Substitutions in a minibinder against a DUF6941 family protein

A methionine, with its long, flexible, sulfur-bearing side chain, sits on one of the exposed strands that form this binding site. The target is a DUF6941 family protein from Candidatus Binatus sp., possibly a single domain of it, and the binder is a 67-residue miniprotein. All structures and outcomes described here are model predictions, with no experimental measurement behind them.

Target sequence: MKIEYALLADAAQAVGGKIFVLGGGWNVFRAASYPAPVHLAIAMGLGFTSNEVGIKYPLSVVVADEAGVPIIPEMKGQVETGQLAPDFPKGASVKIPVAININMPLPHPGTYGIVVTAGSSKTQLSFEAIFAGQKVQFAPEGSLPERGN

Starting binder sequence: MSEDEKKKIRWIITISASVDGLPVRLTFEVSVPPDDPDKYFEIEVTLNGNSQITIYRAKELKELEKE

Co-folded model of the target and the binder:
């Protein structure tokens, strides 16, 4: 059993065997002052092989600052599946979409980490919290190529 | 068990759904110590069955403890 993907987003929902993601892929949060409220989502897919069904696996989520101070209490738990339908393809794997939406205060600017553990699989998402109104500087003359304006 | 652990509020939440005919169950425990009364969080877990979890602010949890 493994985490097949994990993505930081503004919001996510797991519906109809799919993950729906709004505002995914950012790593910078801006606020005028701190503490600052944030709403974010962890969008992930948990992969199971046919040999891994019916087994309980540990599942945890930790959200902390760069000093390791938790922002929310650790989510400690487990994931388990039942049996595959008899007509399910032999040797096929299954992906289980899971979305976790979190509303929390960020106490200060700095680097924040989100660590998700599922079975022996582990992934980390991170973002920088900064002050809004930081001045934008353009490259010196001789301009750099830009992507994704 | 420590005395500090006995003072925590525990939320044990189970969410279950069928995903393409496969039954799935997630179970989470969230333990909230007494803390800053202005501290808050909310957590919602979704699984292909519309089950949801919401955790209240720390000061609201302290009010529940008194009852």
């Amino acid at each position: 059993m493994k985490i097949e993907y994990a993505l930081l987003a503004d919001a996510a929902q797991a519906v109809g065997g799919k993950i729906f993601v709004l505002g995914g892929g950012w790593n910078v949060f801006r606020a005028a002052s701190y503490p600052a409220p944030v709403h974010l989502a962890i969008a992930m897919g948990l992969g199971f092989t046919s040999n891994e069904v019916g087994i309980k696996y540990p599942l945890s989520v930790v959200v902390a600052d760069e000093a390791g101070v938790p922002i929310i209490p650790e989510m400690k738990g487990q994931v388990e599946t039942g049996q595959l339908a008899p007509d399910f393809p032999k040797g096929a794997s299954v992906k289980i979409p899971v979305a976790i939406n979190i509303n929390m205060p960020l106490p200060h600017p700095g680097t924040y980490g989100i660590v998700v553990t599922a079975g022996s699989s582990k992934t980390q998402l991170s973002f920088e919290a900064i002050f809004a109104g930081q001045k934008v500087q353009f490259a010196p003359e001789g301009s750099l190529p830009e992507r994704g304006n | 068990m420590s005395e500090d652990e006995k003072k925590k509020i525990r939320w044990i939440i189970t969410i279950s759904a069928s995903v393409d005919g496969l039954p799935v169950r997630l179970t989470f425990e969230v333990s909230v110590p007494p803390d800053d009364p202005d501290k808050y969080f909310e957590i919602e877990v979704t699984l292909n069955g519309n089950s949801q979890i919401t955790i209240y602010r720390a000061k609201e949890l302290k009010e529940l403890e008194k009852e």

That methionine is the target's Met75, and the binder's Phe28, Val30 and Ile43 gather around it. The binder's second strand forms backbone hydrogen bonds along the target from Lys76 to Gly82, and its third strand does the same from Ala99 to Asn103. Each trial makes substitutions in the binder and is compared with the parent sequence, meaning the best design so far.

Trial 1 changes threonine 27 to isoleucine and glutamate 42 to serine, and predicted affinity for the target goes up. Both positions keep their backbone hydrogen bonds. On the second strand, Ile27 adds nonpolar contact with the target's Gln78. On the third, Glu42 rests against the target's Asn103, whereas the short hydroxyl-bearing Ser42 hydrogen bonds to it. Either could account for the gain, and both enter the parent sequence.

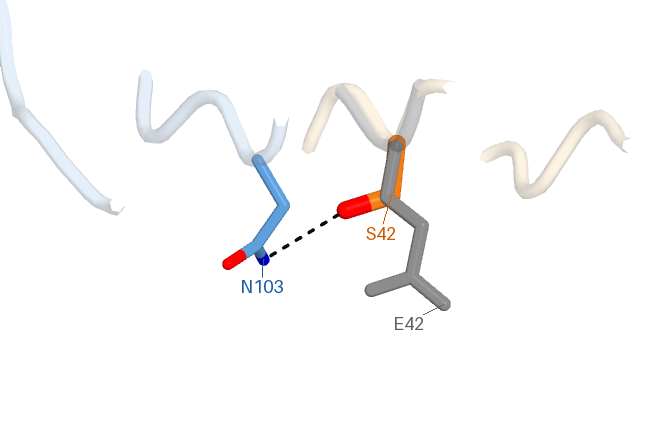
Glutamate 42 to serine beside the target's Asn103, with the old side chain gray, the new one orange and the target blue. Only one of the repeated predictions is pictured each time, with dashes for its possible hydrogen bonds; the discussion ignores those that don't recur across predictions.

Trial 2 changes aspartate 20 to asparagine, leucine 26 to isoleucine and threonine 46 to valine. Per the model, this probably enhances recognition of the target. Ile26 retains the target's Val79 and Val98 and also reaches Leu59. Val46 gives up threonine's hydrogen bond to the backbone of the target's Ala14 and instead nestles against Ala14 and Ala99, whose methyl groups suit a nonpolar neighbor. Asn20, in a loop, only grazes the target. The three carry forward together, their separate effects unknown.

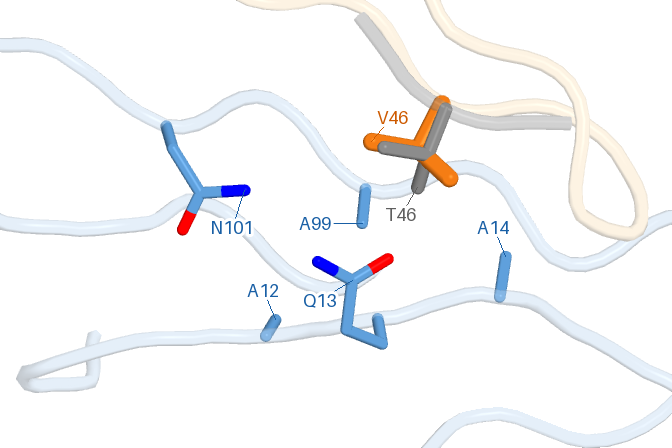
Threonine 46 to valine, with the target's Ala14, Ala99 and nearby residues.

Trial 3 changes leucine 22 to lysine, glutamate 29 to arginine and valine 32 to leucine, all on the second strand. The predicted result is far worse, and the model cannot place the binder reliably. In the parent sequence, Leu22 lies among the target's Val53, Thr81, Gln83, Leu84 and Val94. A charge in that largely nonpolar pocket is a plausible cause, though Arg29 could also be repelled by the target's Lys76. The parent sequence stays.

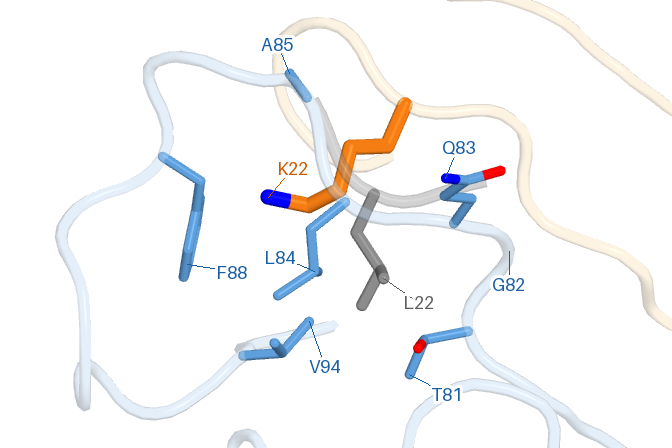
Leucine 22 to lysine, with target residues including Thr81, Leu84 and Val94.

Trial 4 changes serine 31 to threonine and glutamate 44 to proline, and predicted affinity drops sharply. Position 31 only brushes the target's Pro73, before and after. Pro44 keeps a backbone hydrogen bond with the target's Asn101 but loses the one made by glutamate's side chain. Proline also lacks an amide hydrogen and fits poorly within a strand, so it may strain the pairing. Both substitutions are dropped.

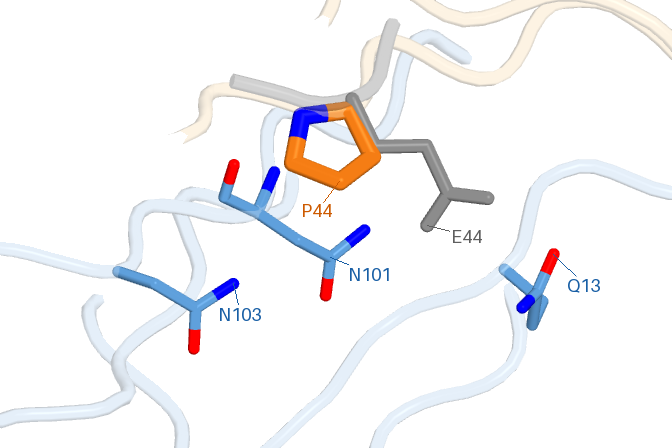
Glutamate 44 to proline, with the target's Gln13, Asn101 and Asn103.

Trial 5 changes valine 45 to phenylalanine, valine 46 to tryptophan and asparagine 48 to tryptophan. The model suggests this severely impairs recognition. Phe45 meets the target's Met75 and Ile100, and Trp46 spreads onto Gln13 and Val15. In the adjoining loop, however, Trp48 loses asparagine's hydrogen bonds to the backbone of the target's Gly16 and Gly17. The binder's Ile26 and Phe28 also lose contacts, which hints at crowding. None of the three is kept.

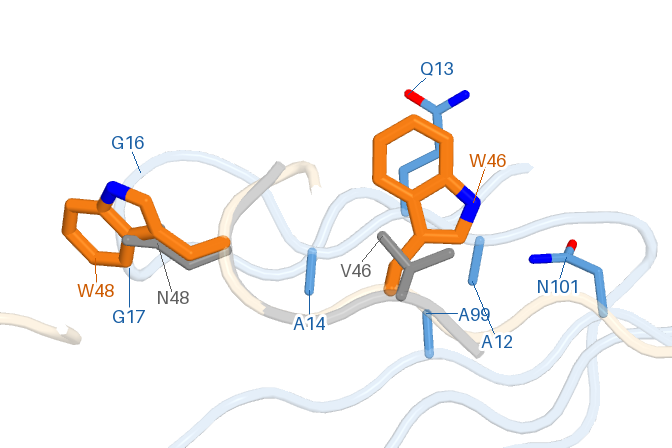
Valine 46 and asparagine 48 each to tryptophan, with target residues including Ala14, Gly16, Gly17 and Ala99.

Trial 6 changes proline 23 to lysine, arginine 25 to alanine and phenylalanine 41 to glutamine. In short, the prediction is much worse. Positions 23 and 25 keep their backbone bonds but lose side-chain contact with the target's Gly82 and Glu80. On the third strand, Gln41 gains a hydrogen bond to the backbone of the target's Ile71 but leaves Pro73, and the binder's Tyr40 comes off the target's Met104 and Pro105. One polar bond seems poor compensation for so much packing, and the set is discarded.

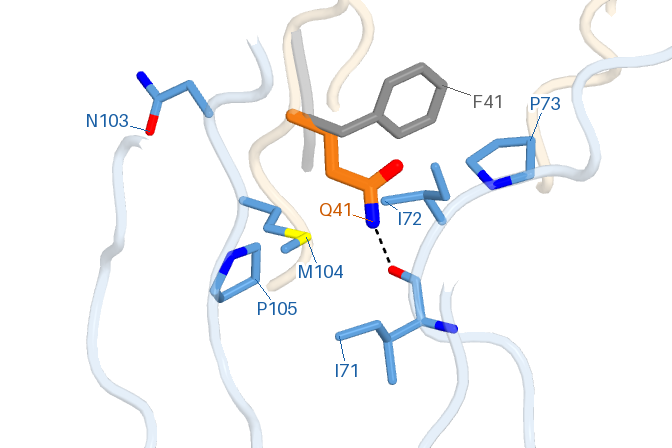
Phenylalanine 41 to glutamine, with target residues including Ile71, Ile72 and Pro73.

Trial 7 changes tryptophan 11 to tyrosine and asparagine 50 to lysine, and computed affinity rises. These positions, on the first and fourth strands, make no lasting contact with the target in either form, so the contacts do not explain the gain. Both substitutions join the parent sequence.

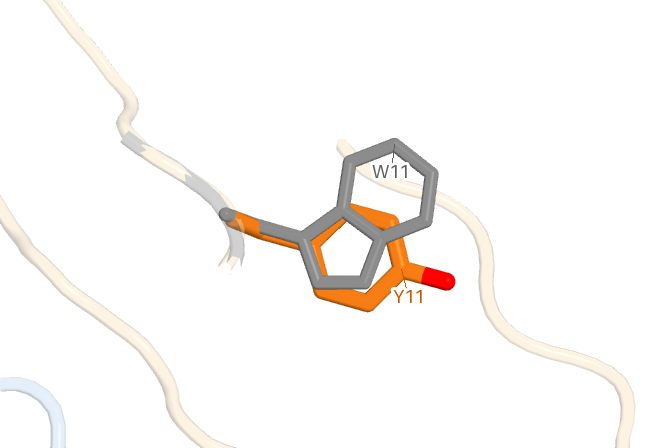
Tryptophan 11 to tyrosine, with no target residue near enough to draw.

Trial 8 changes leucine 22, isoleucine 43 and isoleucine 53 each to valine. According to the model, recognition probably suffers greatly. Val22 no longer reaches the target's Val53 or Gln83, and Val43 keeps Met75 but loses Ile72. The binder's position 53 lies outside the interface. Valine is one carbon smaller than the residues it replaces, so it may leave two nonpolar patches underfilled. The parent sequence is unchanged.

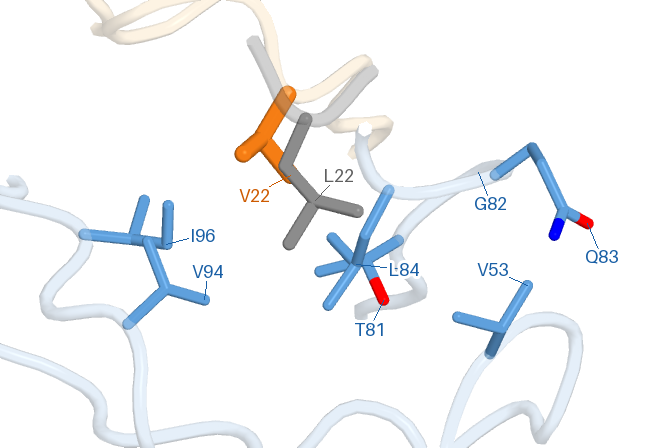
Leucine 22 to valine, with target residues including Val53, Gln83, Leu84 and Val94.

Trial 9 changes isoleucine 43 to valine and glutamate 63 to valine, and the computed verdict is far worse. Val43 again falls short of the target's Ile72, while position 63, on the binder's helix, stays clear of the target. With Leu22 intact here, suspicion falls on position 43, although the helix substitution could act indirectly. Neither is retained.

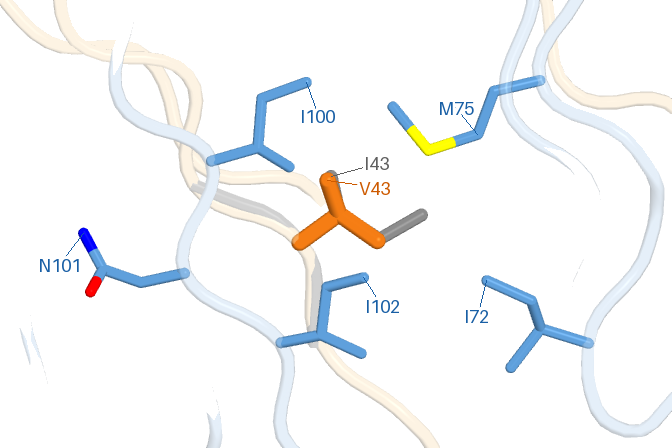
Isoleucine 43 to valine, with target residues including Ile72 and Met75.

Trial 10 changes tyrosine 40 to threonine and glutamate 63 to valine, and predicted affinity goes down. On the third strand, Tyr40 lays its broad ring against the target's Met104 and Pro105, which the small Thr40 merely skims. The binder's Phe41 picks up Met104, apparently without making up the loss. Because this decline is milder than in trial 9, Val63 alone is unlikely to explain that result. The pair is set aside.

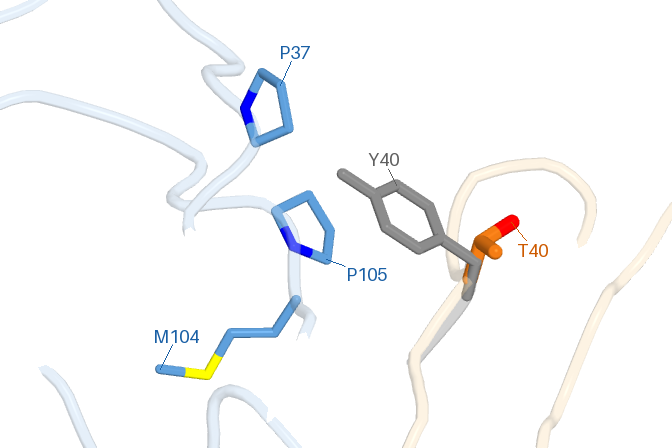
Tyrosine 40 to threonine, with the target's Pro37, Met104 and Pro105.

Trial 11 changes serine 31 to aspartate, tyrosine 40 to threonine and glutamine 52 to threonine. Per the model, this probably impairs recognition. Position 31 remains at the fringe near the target's Pro73, and position 52 is off the interface. Thr40 again loosens contact with the target's Met104 and Pro105. A similar decline with different companions points to the missing ring, and the parent sequence stands.

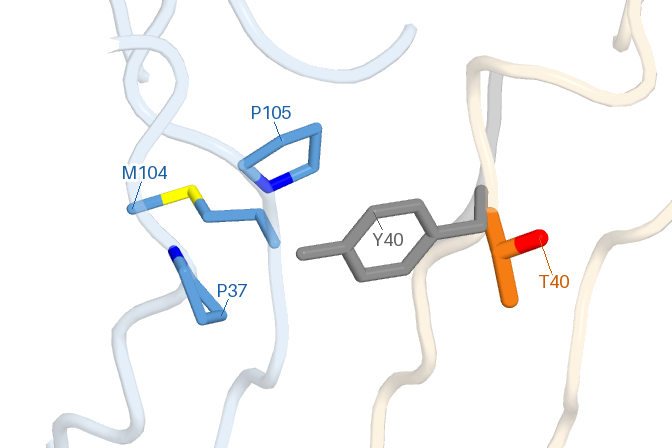
Tyrosine 40 to threonine beside the target's Met104 and Pro105, with Pro37 also drawn.

Trial 12 changes serine 16 to glutamate, leucine 22 to valine and isoleucine 43 to valine. The model's judgment is much worse. Position 16, on the first strand, has no stable target contact either way. The two valines repeat the losses of trial 8, at the target's Val53, Gln83 and Ile72, making them the likelier cause. Nothing carries forward.

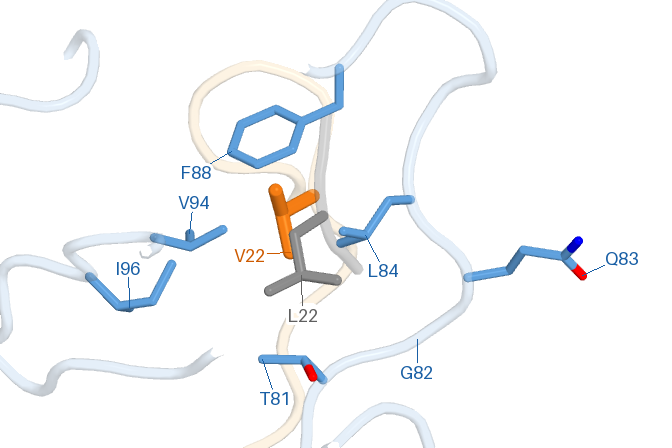
Leucine 22 to valine, with target residues including Thr81, Leu84, Phe88 and Val94.

Trial 13 changes leucine 22 to valine, tyrosine 40 to isoleucine and serine 42 to threonine, and expected affinity falls steeply. Val22 again misses the target's Val53 and Gln83. Ile40 makes only glancing contact with the target's Met104 and Pro105, suggesting that nonpolar character is insufficient without the ring's reach. Thr42 loses serine's side-chain hydrogen bond to the target's Asn103. Ile43 is intact, so the loss arises among these three, and all are dropped.

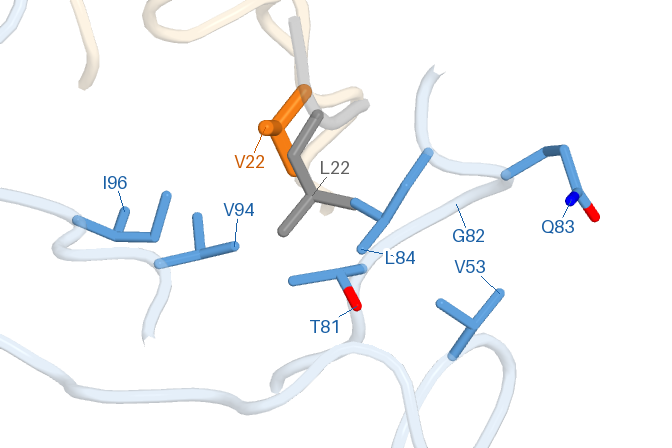
Leucine 22 to valine, with target residues including Val53, Thr81, Gln83 and Ile96.

Trial 14 changes tyrosine 40 to threonine and isoleucine 43 to valine. In the model, recognition is probably badly impaired. Thr40 draws back from the target's Met104 and Pro105, and Val43 from Ile72. The decline exceeds that of the earlier Thr40 variants, which strengthens the inference that position 43 needs more than valine offers. The parent sequence remains.

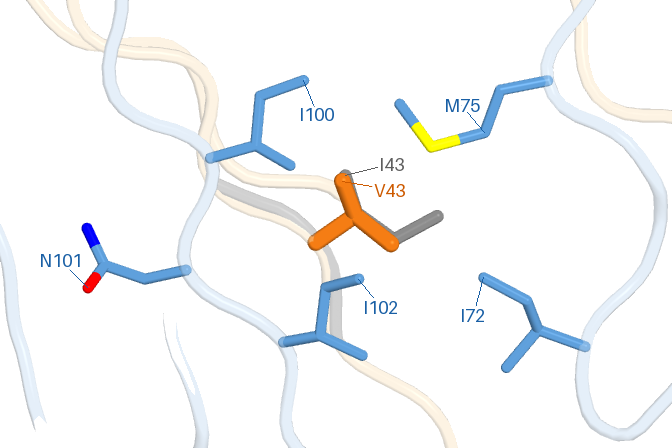
Isoleucine 43 to valine, with the target's Ile72, Met75 and Ile100 to Ile102.

Trial 15 changes serine 18 to isoleucine, tyrosine 40 to threonine and isoleucine 43 to tyrosine. In a word, the prediction is worse. Position 18 stays off the target, and Thr40 shows its usual weak contact. Tyr43 keeps the target's Ile72 and Met75, adds Val61 and Ile102, and hydrogen bonds to the backbone of Pro73. Meanwhile the binder's Phe28 loses the target's Leu59, Val61 and Ile100, as though the rings compete for space. The outcome resembles trials 10 and 11, so tyrosine may be tolerated at position 43, but this set is not kept.

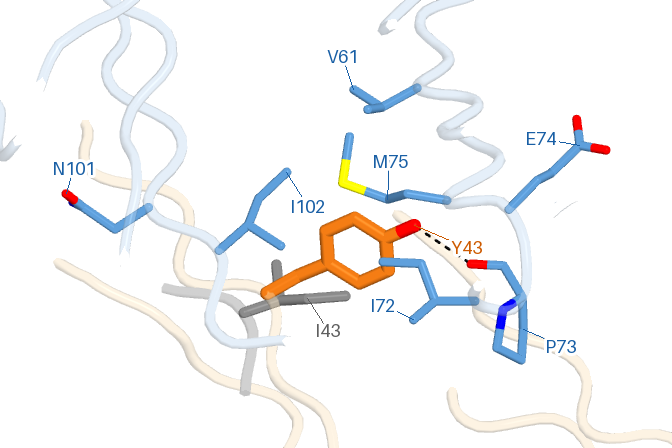
Isoleucine 43 to tyrosine, with target residues including Val61, Ile72, Pro73, Met75 and Ile102.

Trial 16 changes leucine 22 to valine and isoleucine 43 to valine, and modelled affinity drops a long way. Val22 finds the target's Phe88 but loses Val53 and Gln83, and Val43 loses Ile72. This pair is therefore enough to give a decline like those of trials 8 and 12, though it does not divide the blame between the two. Both are rejected.

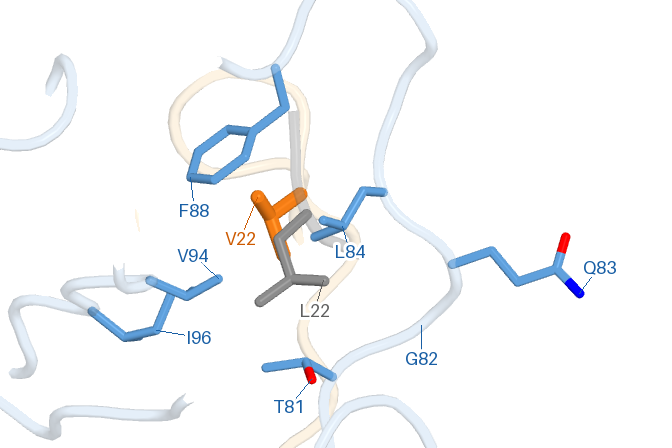
Leucine 22 to valine, with target residues including Gln83, Leu84, Phe88 and Val94.

Trial 17 changes leucine 22 to glycine, phenylalanine 28 to serine and glutamate 29 to arginine. The model indicates that recognition is probably greatly weakened, and it settles on no dependable binding position. Glycine has no side chain for the target's Leu84 pocket, and serine cannot replace a ring that spans the target's Leu59, Val61, Met75 and Ile100. Removing both anchors is a plausible explanation, but Arg29 also appears in trial 3 and cannot be cleared. The parent sequence holds.

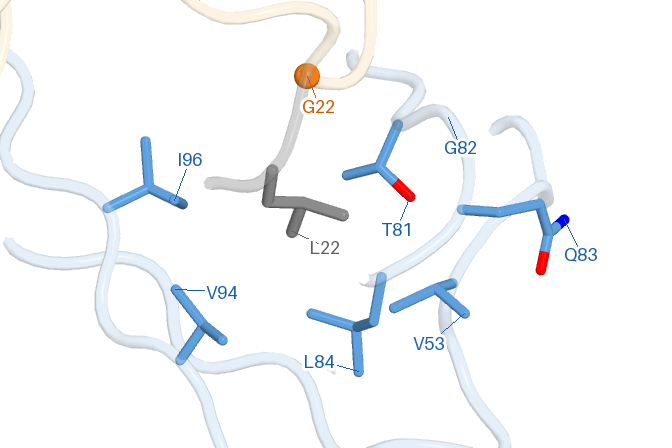
Leucine 22 to glycine, with the variant laid onto the earlier design's pose and target residues including Val53, Leu84 and Val94.

Trial 18 changes leucine 22 to histidine and phenylalanine 41 to tryptophan, and the predicted outcome is worse. The more polar His22 contacts the target's Leu84, Phe88 and Val94 but leaves Val53, Thr81 and Gln83. Trp41 touches the target's Ile72 and Pro73 just as phenylalanine does, gaining no partner for its bulk. A poorer fit at position 22 is a reasonable inference, though it is not isolated. Neither substitution is kept.

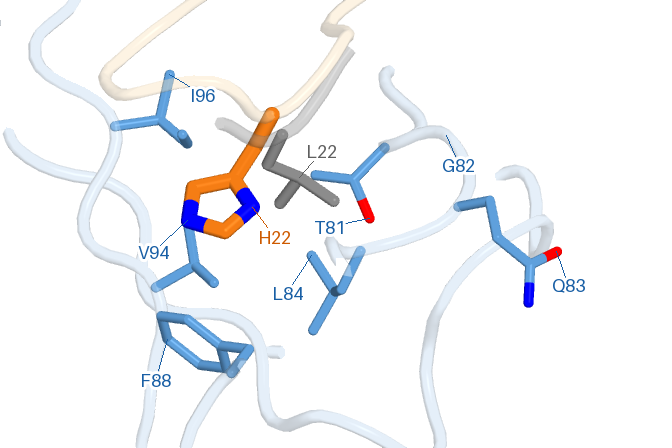
Leucine 22 to histidine, with target residues including Thr81, Leu84, Phe88 and Val94.

The best design overall comes from trial 7. It carries Tyr11, Asn20, Ile26, Ile27, Ser42, Val46 and Lys50, and it is predicted to be far better than the starting binder, with a confidently modelled interface.

Final binder sequence: MSEDEKKKIRYIITISASVNGLPVRIIFEVSVPPDDPDKYFSIEVVLNGKSQITIYRAKELKELEKE

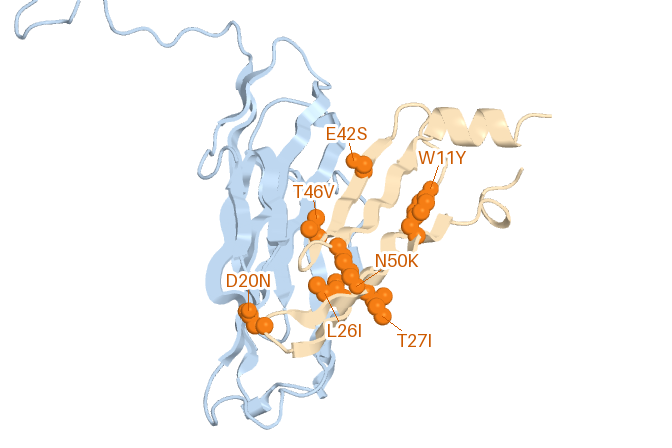
The whole final complex, with the target pale blue, the binder pale orange and side chains that differ from the start shown as orange spheres.

For this target, the predictions favor two well-paired binder strands with closely fitted nonpolar side chains. They favor leucine at position 22 for the pocket around the target's Leu84 and Val94, and isoleucine at 43 to span the target's Ile72 and Met75. Aromatic rings suit position 28 in the Met75 cluster, position 40 against the target's Met104 and Pro105, and position 41 against Ile72 and Pro73. Ile26 and Val46 supply compact packing, while Ser42, Glu44 and Asn48 hydrogen bond to the target's Asn103, Asn101 and glycine loop, respectively.

Because the substitutions come in groups, advice about any single position is an inference. The predictions disfavor shrinking positions 22, 28, 40 or 43, placing a charged or polar residue at 22, putting proline in a paired strand, and crowding large rings into positions 45, 46 and 48.